# Binder recognition of a phosphotransferase/anion transporter from Bacillota

Target, a phosphotransferase/anion transporter from Bacillota: MSELFAKEHIKLNLDLKDKDAYLRYIAQLALELGIGKEAQGVYEGLVKRENEFATNLGGGIAIPHTKSEHILKPAVLVLKPRREVAWGDGGEEGVRVIIGILSRNEQGGNAHLELLASLARKLIDGVFKKILVTSGSEEEIFFLVEQALYS

Starting minibinder: MNLKKFVKVLKKVGFKNEEIAVALRVLAIWRYDFSDKDYKKVIKILLKKVFGIDDDELVEKIYEVFKKLPELSEEKLAEGLKEIKKRFGQ

Modelled complex:
């Protein structure tokens, strides 16, 4: 449980240049936390998935994700830029919360589907999204997201 | 694009425009993540967990709408979602 999502998976007040810089940051953080076996492979997986269809949910939230052989264990990362970040094709609102979802490259498994559904359930909830977007508290964000993942 | 059909179904069961808009984006994003078999499971789980709906016929209707999404450009889908957002709110 703590390996999927932990306080060190939350990074606030980031001020990186653009979407690509945040994808590289996710990949490097995954390596540092023992989630990914190498940063470049994780980064390439994130880019490849973003290029298929950008993961901007609207409401200031993006969910960059990858299912990759370079992922050693599943993890959720939460990054909060200090300033809005362009994400996807033009016309979309800037992103204020980036939820990185890193999954092992394995066949099947209802657990992966249930995880994604549980997170989506909360991301559809306007109150959950508002708190996630506006909070500057690592403790509050940890509690909010942990509840979403295990509810 | 069959997004209007999906919106009609969800509005009939009482969902708000903001919830529908996010659900559409989730389904569009996930269409690129799952095989056809797994995508039906994802739709079923989403309907049950988010909307409290356990209806295999509705799952099939939604699947038929979204199975063709990879054939659409991201730009065209984004235009459709913006139009739904304008018309139905966030």
């Amino acid at each position: 449980m703590s390996e999927l999502f932990a306080k060190e998976h939350i990074k606030l007040n980031l001020d990186l240049k653009d979407k690509d810089a945040y994808l590289r940051y996710i990949a490097q953080l995954a390596l540092e936390l023992g989630i990914g076996k190498e940063a470049q492979g994780v980064y390439e997986g994130l880019v490849k998935r973003e290029n298929e269809f950008a993961t901007n949910l609207g409401g200031g939230i993006a969910i960059p994700h990858t299912k990759s052989e370079h992922i050693l264990k599943p993890a959720v990362l939460v990054l909060k830029p200090r300033r809005e970040v362009a994400w996807g094709d033009g016309g979309e609102e800037g992103v204020r919360v980036i939820i990185g979802i890193l999954s092992r490259n394995e066949q099947g498994g209802n657990a992966h589907l249930e995880l994604l559904a549980s997170l989506a359930r909360k991301l559809i909830d306007g109150v959950f999204k508002k708190i996630l977007v506006t909070s500057g508290s690592e403790e509050e964000i940890f509690f909010l997201v942990e509840q979403a993942l295990y509810s | 694009m069959n997004l209007k059909k999906f919106v009609k179904v969800l509005k009939k069961v009482g969902f708000k425009n903001e919830e529908i808009a996010v659900a559409l984006r989730v389904l569009a994003i996930w269409r690129y993540d799952f095989s056809d078999k797994d995508y039906k499971k994802v739709i079923k789980i989403l309907l049950k967990k988010v909307f409290g709906i356990d209806d295999d016929e509705l799952v099939e209707k939604i699947y038929e709408v979204f199975k063709k999404l990879p054939e659409l450009s991201e730009e065209k889908l984004a235009e459709g979602l913006k139009e739904i957002k304008k018309r139905f709110g966030q």

All structures and outcomes here were predicted by computer, and none has been tested experimentally.

## The target's H65 strand and L113 helix

The first variant paired D33L with E74Q and was predicted to destabilize the complex. The binder's D33 had formed a salt bridge with target R49 and a hydrogen bond with target H65, neither of which a leucine side chain can supply. Binder E74 had lain against target F53 and A54. No reliable binding mode emerged, so the cost could not be divided between the mutations, and the starting design was kept.

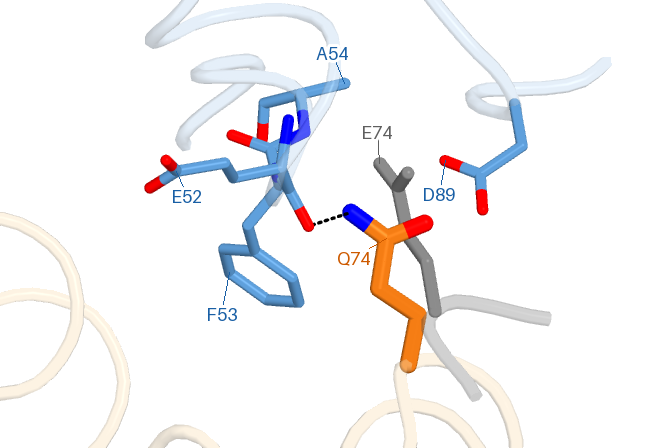
E74Q beside target E52, F53, A54 and D89, with the old side chain in gray, the new one in orange and target residues in blue. Dashes in these pictures mark polar contacts in a single prediction; the text counts only contacts that most of the models share.

With F34L and V42L, the modelled interaction became stronger. Binder position 34 kept target L113 but left L116, while position 42 shifted from L113 to A117. The binder's W30 reached target I63, and its D38 and I45 met L113, although E18 lost its salt bridge to target K129. The leucines may together have fitted this nonpolar surface better, and both were carried forward.

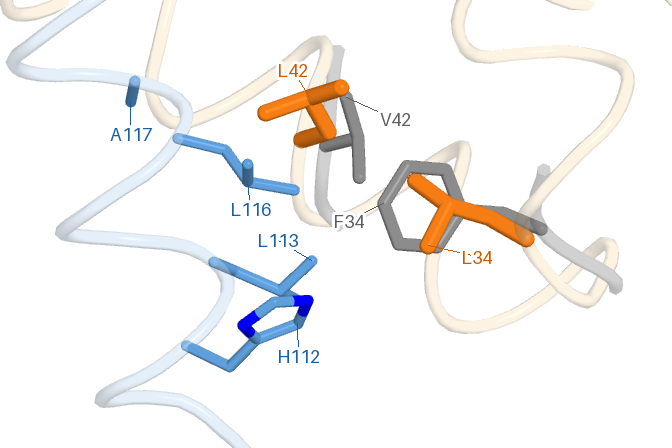
F34L and V42L near target H112, L113, L116 and A117.

Adding A23H and D33E greatly weakened the modelled interaction and left no dependable pose. Glutamate kept the charge of binder D33, but its extra length may have spoiled the geometry with target R49 and H65. Alternatively, histidine may have crowded target I124, where the small A23 had rested.

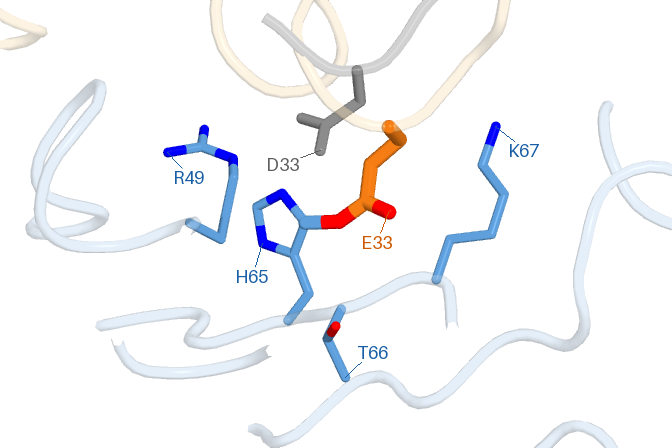
D33E with target R49, H65, T66 and K67.

## The target's F53 loop and R121 flank

E19D with E74M was predicted to make the complex less stable. Binder residue 19 still touched target I124, and M74 still touched F53 while removing a negative charge near target D89. These contacts did not explain the decline.

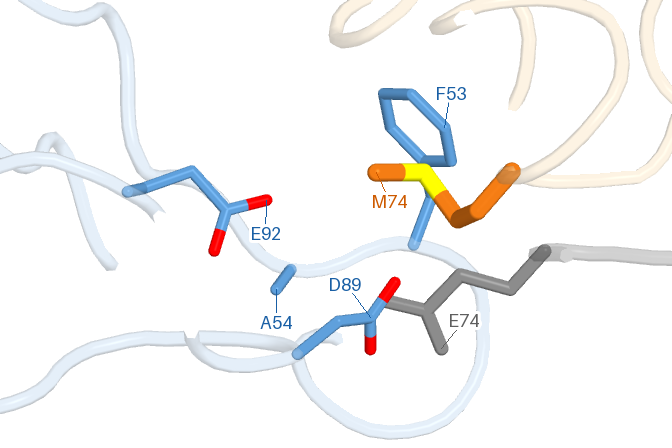
E74M near target F53, A54, D89 and E92.

K49Y and E74V together made the modelled interaction much stronger. Binder K49 had formed a salt bridge with target E114 and a hydrogen bond with S118. Tyrosine instead lay against target R121, whose long side chain can suit an aromatic ring. V74 shed the charge near target D89 and made no lasting contact. Meanwhile, binder L3 settled onto target F53 and A54, and binder N2 onto D89. This variant became the best design so far.

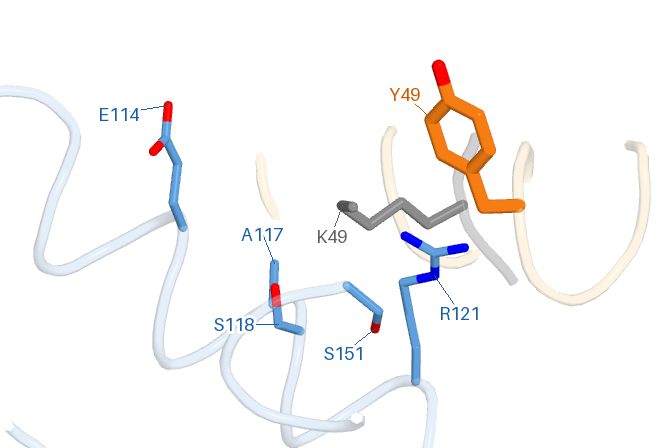
K49Y among target E114, A117, S118, R121 and S151.

## The binder's N-terminus and helix 2

M1L with N2R was predicted to destabilize the complex severely. Binder M1 had only grazed target F53, and N2 had rested against D89. Neither replacement held a contact, so a positive charge at position 2 did not secure a salt bridge with the acidic D89.

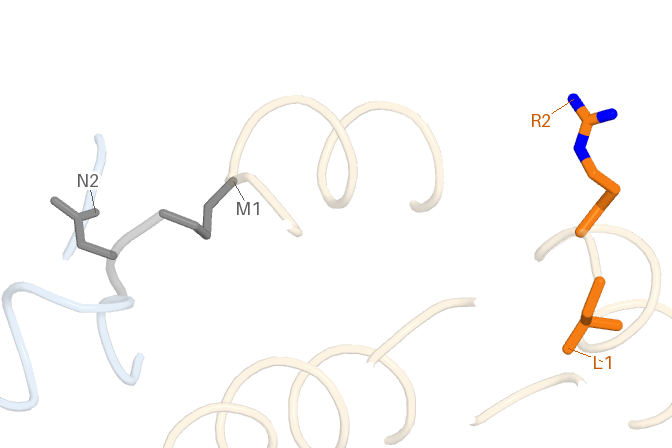
M1L and N2R, with the old binder laid onto the new pose and no target residue near enough to draw.

A large loss of predicted stability followed V26P and L34N, and the binder could not be placed with confidence. Its V26 had contacted target L57 and A120, and its L34 by this stage lay on L116. Proline may have distorted helix 2, while asparagine put a polar group where nonpolar side chains had met.

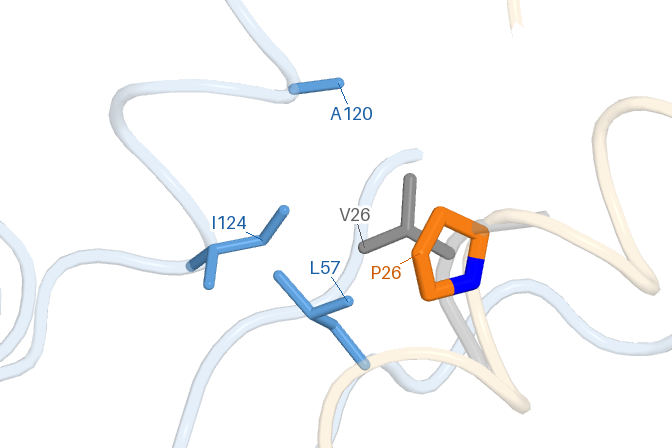
V26P, laid onto the earlier design's pose, near target L57, A120 and I124.

L3I and V50I left the modelled interaction far weaker. Binder I50 still met target R121 and I124, but I3 lost leucine's hold on target F53, A54, N56 and E92. Binder R25 also lost hydrogen bonds to target N56 and L57. Isoleucine branches next to the backbone, which may have suited helix 1 or this surface poorly.

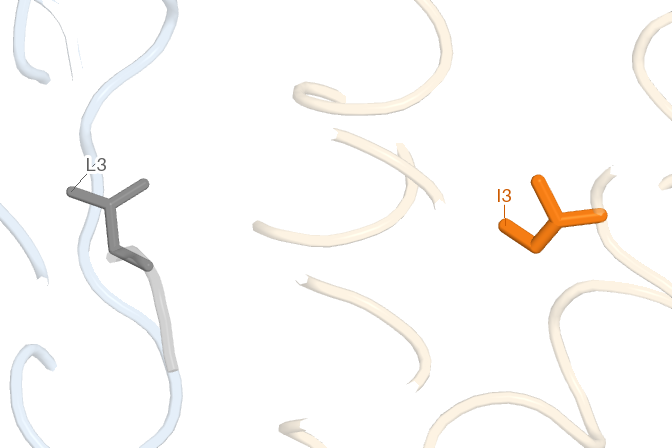
L3I, with the old binder laid onto the new pose and no target residue within drawing range.

For K4R with Y32R, the prediction was strong destabilization, with no trustworthy pose. Binder K4 had touched target D89, and Y32 had lain across E52 and F53. Since K4R conserved charge, the likelier cause was losing the aromatic ring, or bringing another positive charge near target R49.

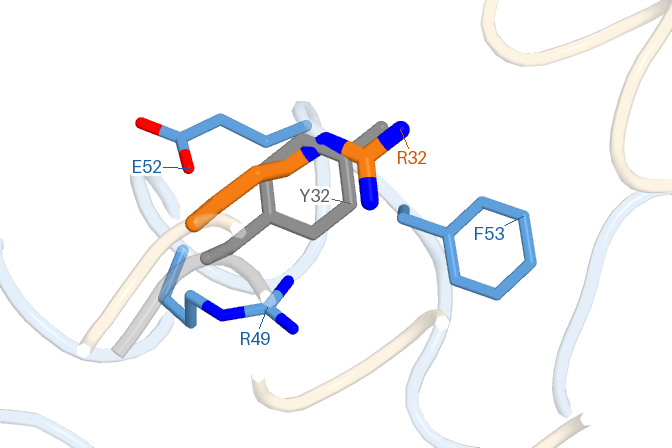
Y32R beside target R49, E52 and F53.

The modelled interaction also weakened sharply with Y32D and K41M. Binder M41 remained on target L113, as lysine had. D32, however, gave up the packing on target E52 and F53 and set its negative charge near E52. With either charge at position 32 faring badly, the ring's packing appeared to matter, although neither mutation was tested alone.

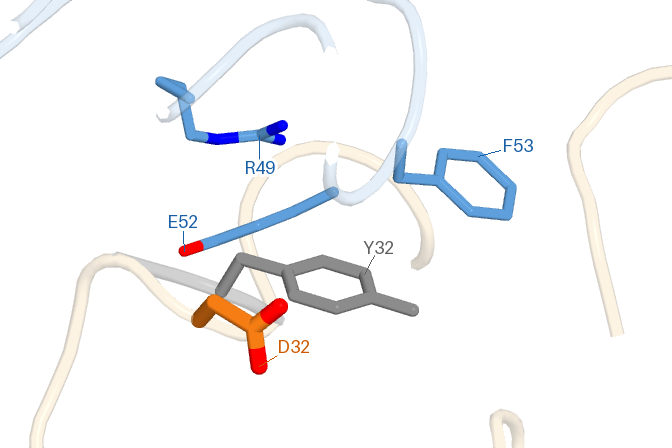
Y32D beside target R49, E52 and F53.

## The rims of the interface

Combining R31H with the reversion Y49K was predicted to destabilize the complex greatly. Binder position 31 had no persistent contact in either form. K49 recovered its bonds to target E114 and S118, but the packing on R121 vanished, and binder N2 and L3 lost contacts with target D89, F53 and A54. Because V74 was still present, this suggested that tyrosine had contributed to the earlier gain, perhaps by altering how the whole binder sat.

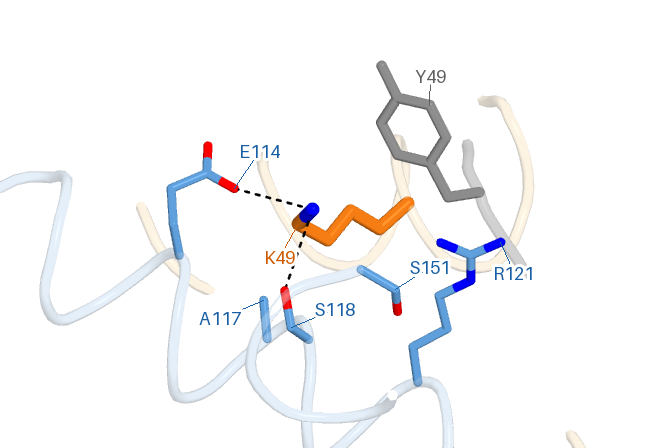
Y49K among target E114, A117, S118, R121 and S151.

N2H and R25H gave a much weaker modelled interaction. Binder H2 gained a hydrogen bond to target D89, but H25 only brushed L57. R25 had packed on that residue and hydrogen-bonded to the backbone of target N56 and L57, as well as to the N56 side chain. Histidine was probably too short to replace it.

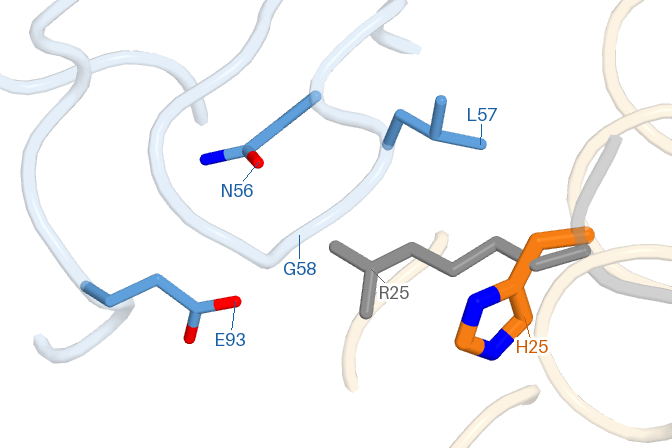
R25H near target N56, L57, G58 and E93.

Predicted stability fell steeply with L3A and F6V. Binder L3 and F6 had both covered target F53, and neither smaller replacement stayed in contact with the target. Helix 1 apparently needed longer side chains to reach this loop.

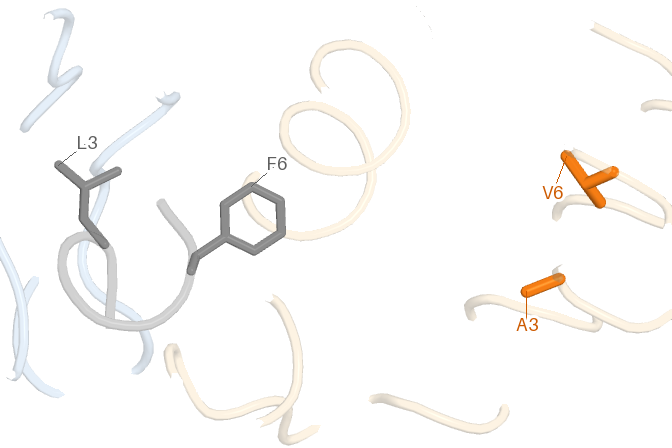
L3A and F6V, with the old binder laid onto the new pose and no target residue close enough to show.

M1L with L3E left the modelled interaction essentially unchanged, and the best design so far was retained. Binder L1 grazed target F53, as methionine had, and E3 still packed on F53 and A54. Glutamate, like leucine, extends from an unbranched first carbon, so reach and shape may have mattered more than hydrophobicity. The contacts of binder N2 with target D89 and of R25 with the N56 side chain disappeared at little apparent cost. Tolerance of M1L here also pointed to N2R in the earlier pairing.

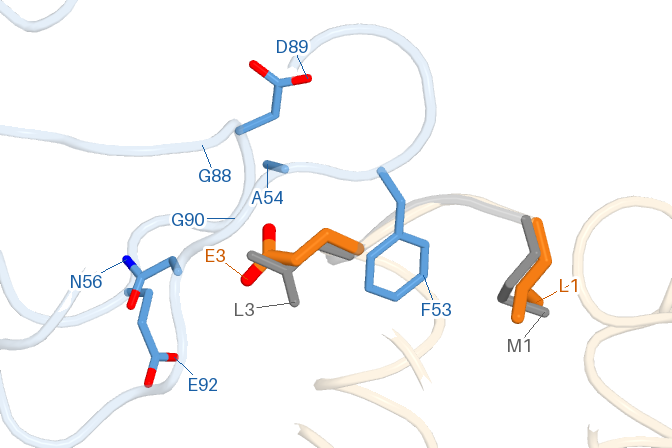
L3E and M1L near target F53, A54, N56, D89 and E92.

N2K and A23Y were predicted to destabilize the complex substantially. Binder Y23 still met target I124, and E18 regained its salt bridge with target K129. However, K2 left target D89, and binder L3 came away from F53, A54 and N56. Either the lysine unsettled the N-terminus or the bulky tyrosine may have tilted the binder.

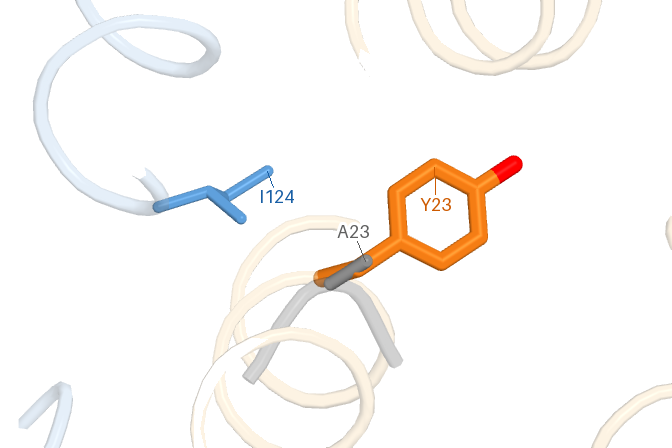
A23Y beside target I124.

## The interface as a whole

The best design overall carried F34L, V42L, K49Y and E74V. Its interface was confidently predicted, and its modelled interaction was far stronger than that of the starting design.

Final sequence: MNLKKFVKVLKKVGFKNEEIAVALRVLAIWRYDLSDKDYKKLIKILLKYVFGIDDDELVEKIYEVFKKLPELSVEKLAEGLKEIKKRFGQ

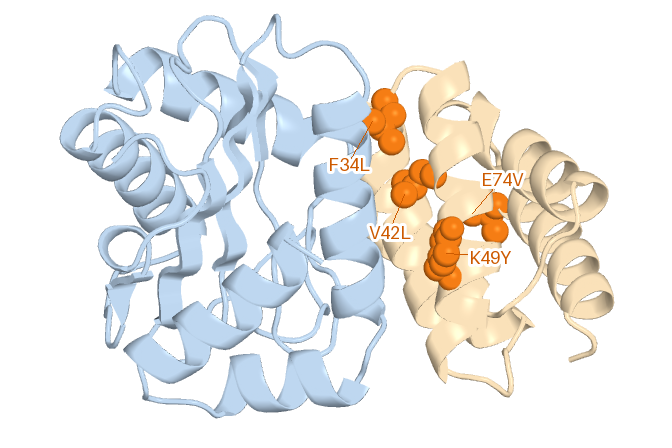
The final complex, with the target in pale blue, the binder in pale orange and side chains that differ from the start as orange spheres.

The predictions favored broad nonpolar coverage of the target's L113–I124 helix. Binder V26, W30, L34, L42, I45, L46 and V50 supplied it, with tyrosine at 49 against target R121. Around target F53, they favored aromatic F6 and Y32, aliphatic I29, and a side chain with leucine-like reach at position 3. The favored polar anchors were binder D33, facing target R49 and H65, and R25, reaching the backbone of target N56 and L57.

Since mutations came in pairs, the cautions remain inferences. The predictions argued against replacing D33 or R25, charging position 32, enlarging A23, or introducing proline at 26 and asparagine at 34. They also disfavored basic residues at position 2 and small or β-branched residues at 3 and 6. Overall, they favored keeping both the F53 loop and the target helix covered over gaining a salt bridge at the rim.